Side-chain swaps in a nanobody against a bacterial DUF2493 protein

The starting design is a 117-residue nanobody that sits against a mostly helical face of its target, a bacterial DUF2493 domain-containing protein.

Target: MRILITGATTWHDDEAIRRELSKLGRAGTVVTGDTPGIDALAISVARELGFEVVPMKKNRADYRAFPGEGWKGLNVRMLETGVDLVLAFHADFDTPGCARGTRHAVELAQSAGIEVRVCRS

Starting design: EVQLVESGGGLVQPGRSLTLSCAASGFTLRGSLMGWYRQAPGKQRELVAAIIGRFLEYADSVKGRFTISRDNAKNSIYLQMNSLRPEDTALYYCAAFDFSVGYKSYWGQGTQVTVSS

In silico complex, binder last:
Amino acid sequence: MRILITGATTWHDDEAIRRELSKLGRAGTVVTGDTPGIDALAISVARELGFEVVPMKKNRADYRAFPGEGWKGLNVRMLETGVDLVLAFHADFDTPGCARGTRHAVELAQSAGIEVRVCRS
Amino acid sequence: EVQLVESGGGLVQPGRSLTLSCAASGFTLRGSLMGWYRQAPGKQRELVAAIIGRFLEYADSVKGRFTISRDNAKNSIYLQMNSLRPEDTALYYCAAFDFSVGYKSYWGQGTQVTVSS
């Protein structure tokens, strides 16, 4: 089972991440970006729970394909690794104009029939 | 040698449709991001639509009017452009982006689309 964890760069609630990963009942593979906040916490918590972790970074091709919006390229590449589930952690997910990166990943996953769970708190 | 060749551009009236084609040769595009980009005079090149695997991305200005598709057997992508507007007038480029080592990108020469009364 391959899980994408995404969310706010200001996310600090590691217990929310632990709770959602523990619901899966078994270890698997967690895919993340490699930024502070949600990605750093997700890497730490997932390793603690025995998940394999695959951190990914934006690259030059992302910026060339998505000028000014390289984060879209990273989202697509993370999902293309074969993600089965998206766990999104963002307090402002429902606020218009907020959570653009998280919403992009969630919407792409939903359009492809990938299960999504959003944790707002 | 990798080549991308666009076709299907032309002069059309507003509200009409066009289909652009991009044939790739020299490598298999499976796993690469392919897309359509456009540049109007005096403007920067912008993404129109992109496809990678089963994921599709569209510029907001074309959502609901344009559709990108891929035919792996013909090693080609297409852009169906419906309800064309004068602001869609631009040189349209096909591009492919290899996300592997080297960050290689490939571009076609472009095909002109002109939407005018």
């Amino acid at each position: 089972m391959r899980i994408l964890i995404t969310g706010a760069t200001t996310w600090h609630d590691d217990e929310a991440i632990r709770r959602e990963l523990s619901k899966l009942g078994r270890a698997g593979t967690v895919v993340t970006g490699d930024t502070p906040g949600i990605d750093a916490l997700a890497i730490s918590v997932a390793r603690e729970l025995g998940f394999e972790v695959v951190p990914m970074k934006k690259n030059r091709a992302d910026y060339r394909a998505f000028p000014g919006e390289g984060w879209k390229g990273l989202n697509v590449r993370m999902l293309e690794t074969g993600v089965d589930l998206v766990l999104a952690f963002h307090a402002d997910f429902d606020t218009p104009g907020c959570a653009r990166g998280t919403r992009h990943a969630v919407e792409l996953a939903q359009s492809a029939g990938i299960e999504v769970r959003v944790c707002r708190s | 040698e990798v080549q991308l060749v666009e076709s299907g551009g032309g002069l059309v009236q507003p509200g009409r449709s066009l289909t652009l084609s991009c044939a790739a040769s020299g490598f298999t595009l499976r796993g690469s991001l392919m897309g359509w980009y456009r540049q109007a005079p005096g403007k920067q090149r912008e993404l129109v639509a992109a496809i990678i695997g089963r994921f599709l991305e569209y510029a907001d200005s074309v959502k609901g009017r344009f559709t990108i598709s891929r035919d792996n057997a013909k090693n080609s992508i297409y852009l169906q452009m419906n309800s064309l507007r004068p602001e869609d007038t631009a040189l349209y480029y096909c591009a492919a982006f290899d996300f592997s080592v080297g960050y290689k990108s490939y571009w076609g020469q472009g095909t002109q689309v002109t939407v005018s009364s």

All structures, and every verdict on whether a swap helps, hurts or preserves binding, are computed rather than measured. Numbering is sequential along each chain and follows no antibody scheme.

In the binder's CDR2, Ile52 lies against target Val76 and Glu80, Arg54 and Phe55 reach target Ala112 and Ile114, and Glu57 pairs with target Lys72 and His104. In CDR3, Phe97, Phe99 and Tyr103 cover the target around Ala61 and Arg64. Binder Leu33 in CDR1 and framework residues Tyr37 and Leu47 gather around target Ala65 and Phe66. Each candidate makes swaps in the working design, the best binder so far.

1. Is predicted binding diminished by I52N with F97E? Yes, greatly, and the candidate is dropped. Binder Ile52 and Phe97 give up hydrophobic side chains that rest, respectively, on target Val76 and Glu80 and on target Arg64 and Ala65. The candidate cannot be placed reliably on the target. Lost nonpolar surface is a plausible cause, but neither swap can be singled out.

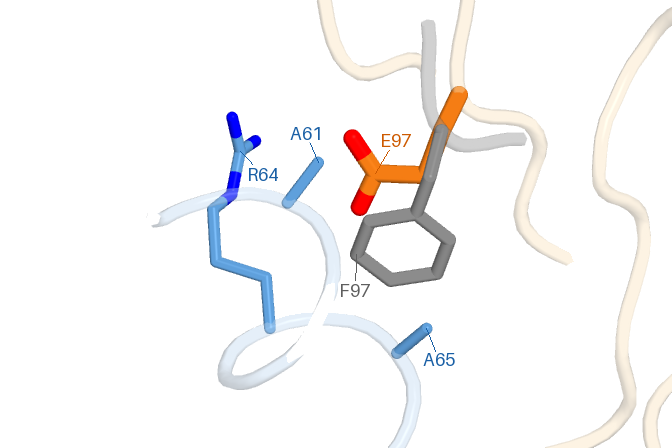
Binder swap F97E beside target Ala61, Arg64 and Ala65, with the old side chain gray, the new one orange and target residues blue. Only one of the repeated predictions is pictured each time, with dashes for its possible hydrogen bonds; only those that persist from model to model count as bonds in the text.

2. Should E57D be considered a downgrade from the working design? Yes, a large predicted one, so Glu57 stays. The shorter aspartate still touches target Phe66, forms the salt bridge with Lys72 and hydrogen-bonds to His104. Binder Phe99 loses target Arg77, but the contacts hardly explain so large a drop.

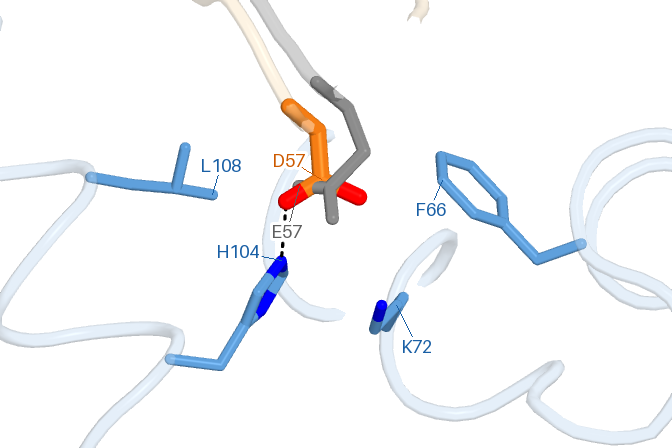
E57D with target Phe66, Lys72, His104 and Leu108.

3. What is the expected outcome of I52L? Probably improved binding, and the swap enters the working design. Leucine keeps target Val76 and Glu80 and also reaches Arg77. It branches farther from the backbone than isoleucine, which may suit this helix better. Elsewhere, binder Phe99 gains target Asp62, while binder Leu33 leaves target Ala65.

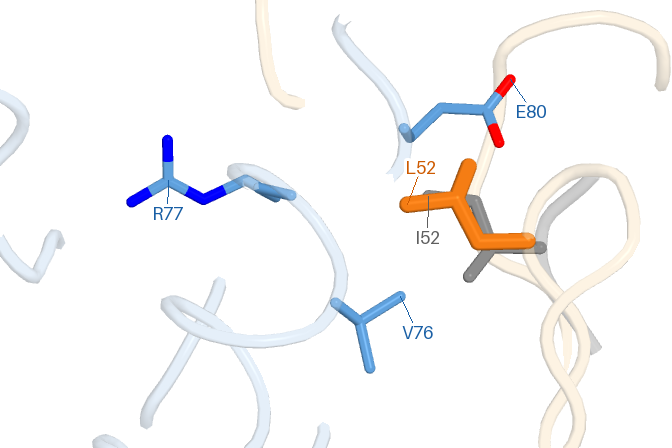
I52L with target Val76, Arg77 and Glu80.

4. Is modelled binding diminished by F97M with D98N? Yes, and neither CDR3 swap is kept. Methionine still meets target Arg64 and Ala65, though without a flat ring. Binder Asp98 only grazes target Ala61, and asparagine finds no lasting partner. Among other shifts, binder Leu52 loses target Arg77. The pair leaves each swap's share unclear.

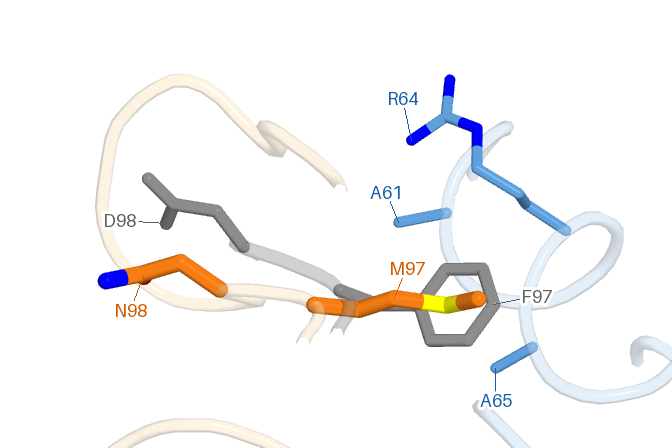
F97M and D98N with target Ala61, Arg64 and Ala65.

5. Does G53K with L56F count as a downgrade? No, it is essentially a lateral move in the prediction, and is not adopted. Lysine forms a salt bridge with target Glu80, which glycine only skims, while either residue at binder position 56 just brushes target Leu108. Binder Leu52 and Phe99 lose target Arg77 and Asp62, respectively, perhaps offsetting the new charge pair in CDR2.

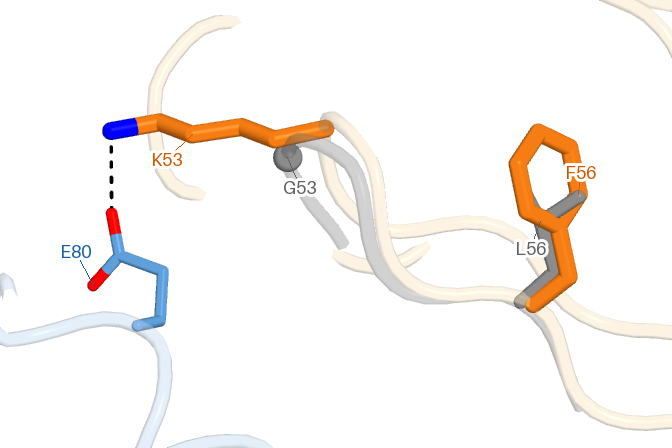
G53K and L56F with target Glu80.

6. What can be expected from F99W with S105W? Probably diminished binding, so both are discarded. Binder Trp99 keeps target Ala61 but trades Asp62 and Arg77 for Ala65. Binder Ser105 grazes target Arg64, whereas tryptophan there hydrogen-bonds to the target's Ala65 backbone. New contacts appear elsewhere, but framework Tyr37 and Leu47 let go of target Ala65 and Phe66, suggesting that the bulkier CDR3 shifts how the nanobody sits.

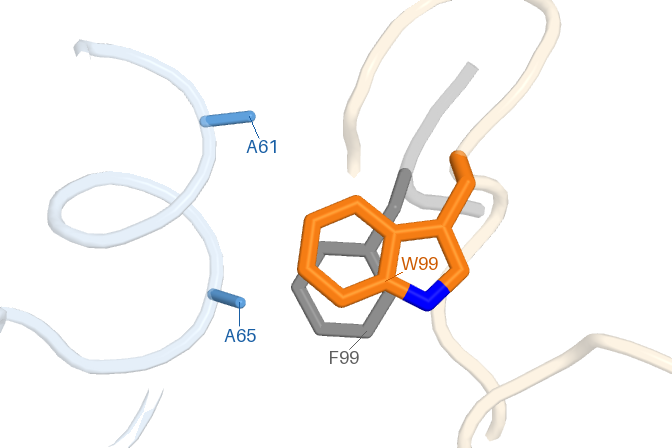
F99W with target Ala61 and Ala65, the old binder laid onto the new pose.

7. Does S32T diminish predicted binding? No, it stays about level, and the working design keeps serine. Neither side chain at this CDR1 position holds a contact with the target, so the added methyl group probably has little to act on.

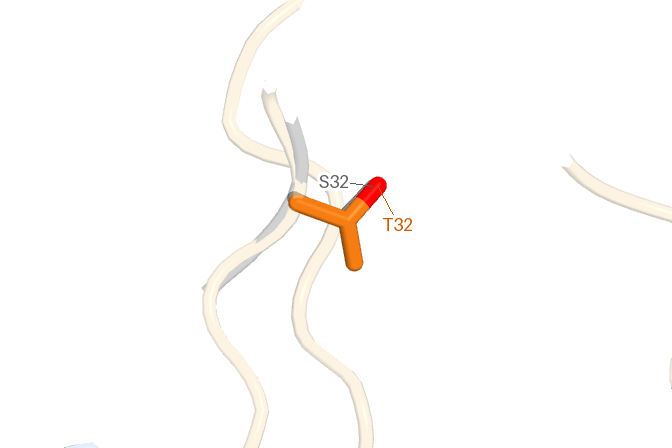
S32T, with no target residue close enough to draw.

8. Is E57W with Y103Q a downgrade? Yes, a large computed one, and it is set aside. Tryptophan retains target Phe66 but loses the salt bridge to Lys72 and the hydrogen bond to His104. Glutamine gives up tyrosine's contact with target Ala61 while adding a hydrogen bond to the backbone of target Arg60. Either the bulk at a partly polar site or the missing CDR3 ring could be responsible.

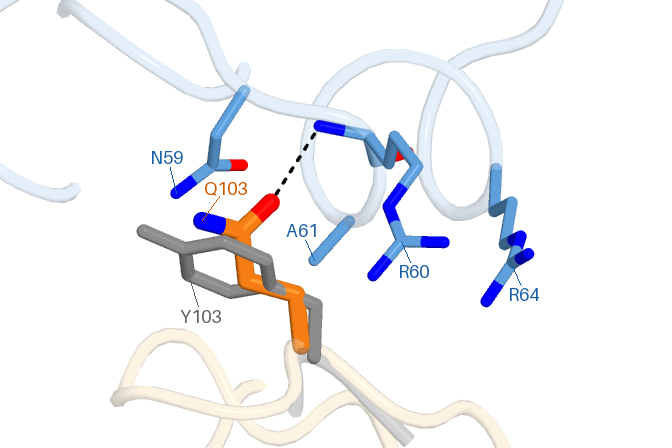
Y103Q with target Asn59, Arg60, Ala61 and Arg64.

9. What is the expected outcome of G53A with Y103F? Probably weaker binding, and neither is carried forward. Alanine, like glycine, scarcely reaches target Glu80. Phenylalanine keeps target Ala61 but loses Asn59 and the backbone hydrogen bond to Arg64, and other contacts in CDR2 and CDR3 fall away. Tyrosine's hydroxyl may help seat its loop, or glycine's flexibility may matter.

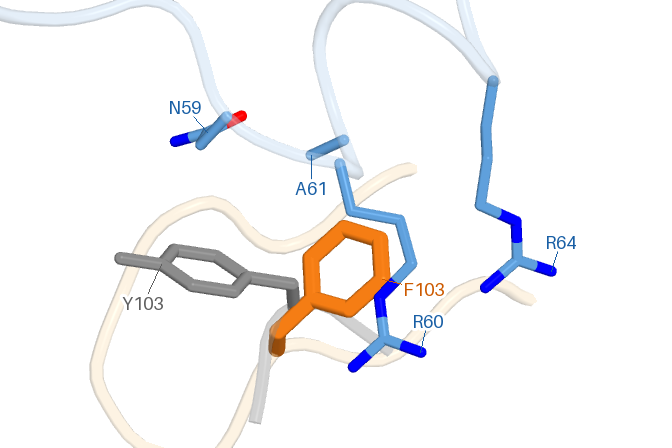
Y103F with target Asn59, Arg60, Ala61 and Arg64.

10. Is predicted binding diminished by F97R? Yes, severely, so Phe97 remains. Its ring lies against target Arg64 and Ala65, and with arginine no dependable binding arrangement emerges. A likely reason is that the swap removes the ring and also puts a positive charge beside the target's own arginine.

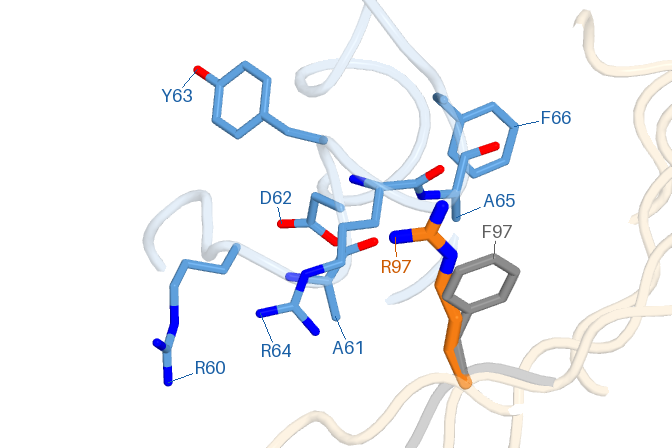
F97R laid onto the earlier design's pose, with target residues Arg60 through Phe66.

11. Should L29E with L52I be considered a downgrade? Yes, by prediction, and the working design stands. Binder position 29, in CDR1, has no stable contact with the target before or after. Restoring isoleucine keeps target Val76 but loses Arg77 and Glu80. That agrees with leucine's advantage in candidate 3, although L29E may contribute too.

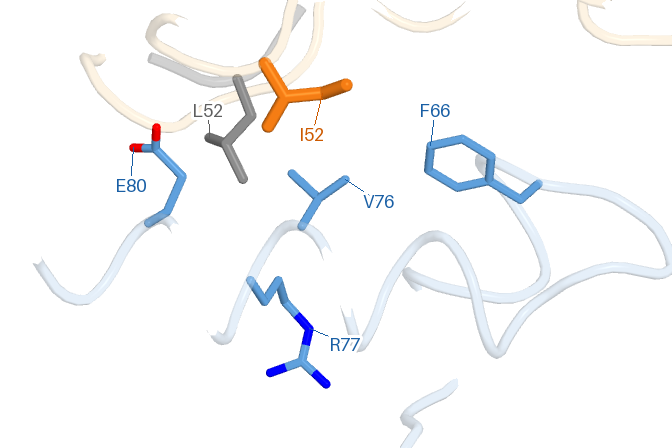
L52I with target Phe66, Val76, Arg77 and Glu80.

12. What is expected of F97M alone? Probably diminished binding, so it is not kept. Methionine touches target Arg64 and Ala65 as phenylalanine does, but binder Leu52 loses target Arg77 and binder Tyr103 loses target Asn59. The swap is thus costly even without D98N, perhaps because a flexible chain supports the interface less well than a rigid ring.

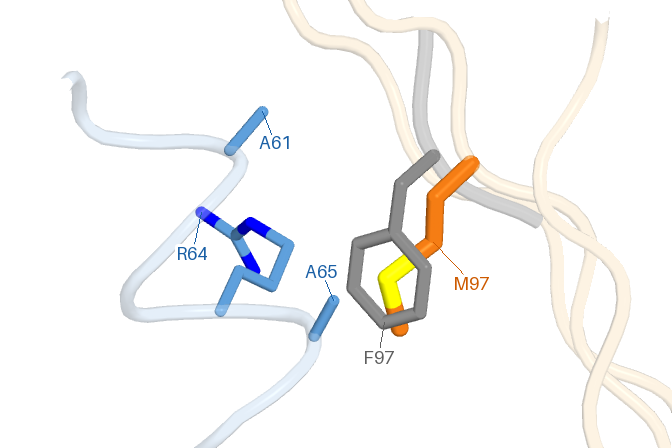
F97M with target Ala61, Arg64 and Ala65.

13. Does L52F reduce modelled binding? No, it is about the same, and leucine stays. The ring meets the same target residues, Val76, Arg77 and Glu80. Binder Leu33 regains target Ala65, while binder Phe55 and Phe99 lose target Leu108 and Asp62, respectively. The site seems to accept a larger hydrophobic group without rewarding it.

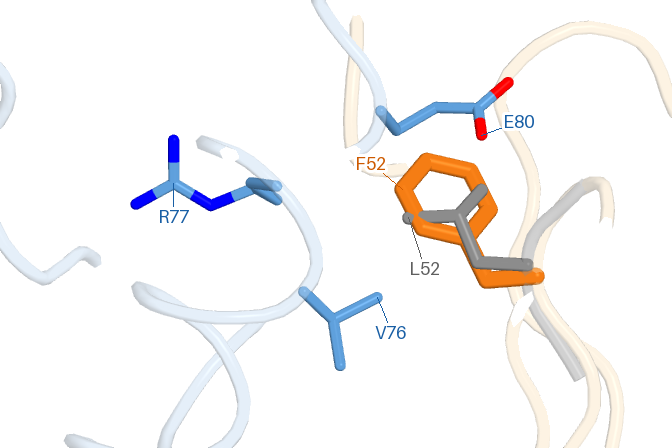
L52F with target Val76, Arg77 and Glu80.

14. Is F55I with S105E a step down from the working design? No, it is a predicted upgrade, and both swaps are adopted. Isoleucine keeps target Leu79, Glu80 and Leu108, and exchanges Ala112 and Ile114 for Val76. Glutamate forms a salt bridge with target Arg64, which serine hardly reaches. Binder Arg54 also gains a backbone hydrogen bond to target Glu80. The charge pairing, the reseated CDR2 or both may account for the gain.

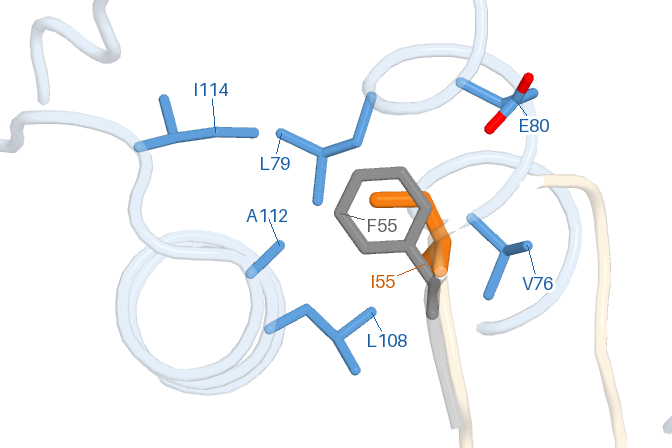
F55I with target Val76, Leu79, Glu80, Leu108, Ala112 and Ile114.

15. What is the expected outcome of F97L? Probably much weaker binding, and the swap is rejected. Leucine holds target Ala65 but loses Arg64. Hydrophobicity alone appears insufficient here, possibly because an aromatic face lies especially well along an arginine.

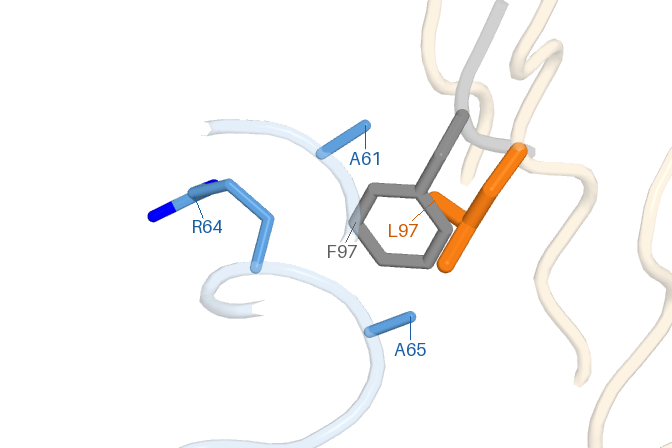
F97L with target Ala61, Arg64 and Ala65.

16. Is computed binding diminished by L56M? No, it is essentially unchanged, and Leu56 is retained. Both side chains merely skim target Leu108, which is consistent with a position at the edge of the interface.

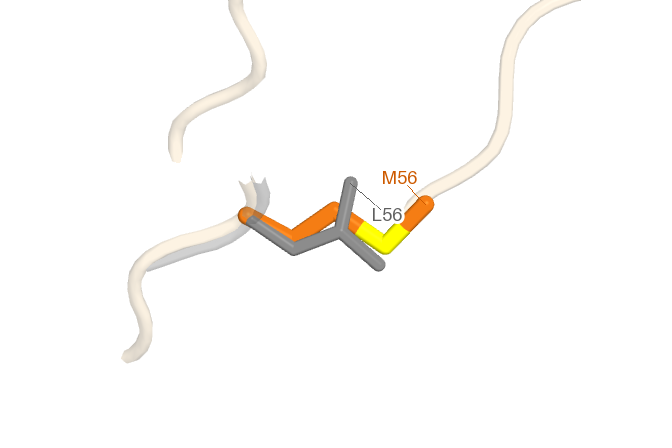
L56M, with no target residue near enough to draw.

17. Should E57D, made in the present working design, be considered a downgrade? No, it is a predicted upgrade, and is kept. Aspartate retains target Phe66 and the hydrogen bond to His104, adds Leu108 and gives up the salt bridge with Lys72. Binder framework residue Lys63 gains a salt bridge with target Glu107. The same swap fares far worse in candidate 2, so the intervening swaps presumably change how the shorter side chain fits.

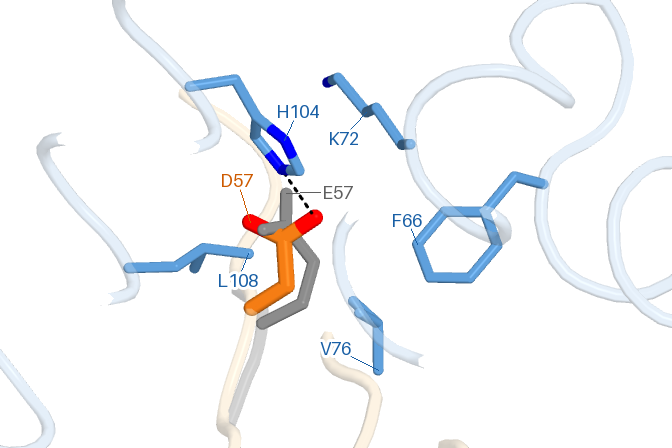
E57D with target Phe66, Lys72, Val76, His104 and Leu108.

The best design overall carries I52L, F55I, E57D and S105E. It is predicted to bind far better than the start, and its interface is modelled with confidence.

Final design: EVQLVESGGGLVQPGRSLTLSCAASGFTLRGSLMGWYRQAPGKQRELVAAILGRILDYADSVKGRFTISRDNAKNSIYLQMNSLRPEDTALYYCAAFDFSVGYKEYWGQGTQVTVSS

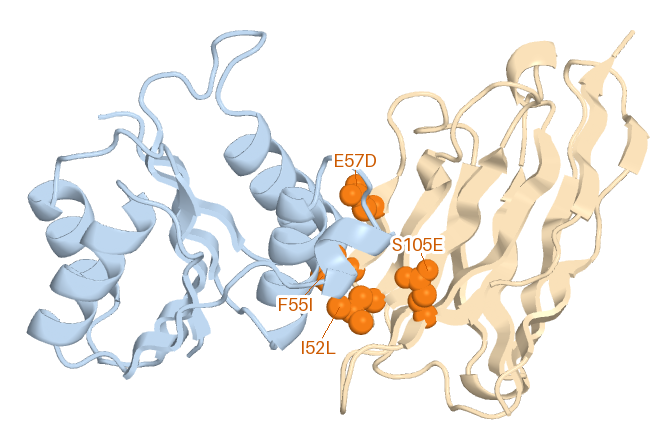
The final complex, with the target pale blue, the binder pale orange and side chains that differ from the start as orange spheres.

What does this target want from a binder? The predictions most clearly favor phenylalanine at binder position 97, against target Arg64 and Ala65. Around it they favor binder Phe99 and Tyr103 over target Ala61, and an acidic residue at binder position 105 facing target Arg64, though these positions change only in paired swaps. Binder Leu33, Tyr37, Leu47 and Ala50 complete the cover over target Ala65 and Phe66.

In CDR2, the predictions favor hydrophobic side chains along the target helix bearing Val76 and Glu80: leucine or phenylalanine at 52, and isoleucine at 55 when accompanied by Glu105. Binder position 57 suits an acid that hydrogen-bonds to target His104, with the better length depending on the rest of the design.

They argue against aliphatic or charged replacements for binder Phe97 and, less cleanly, against tryptophan at 57, 99 or 105. The swaps tried at binder positions 32 and 56 offer no predicted gain, and an added salt bridge does not guarantee one.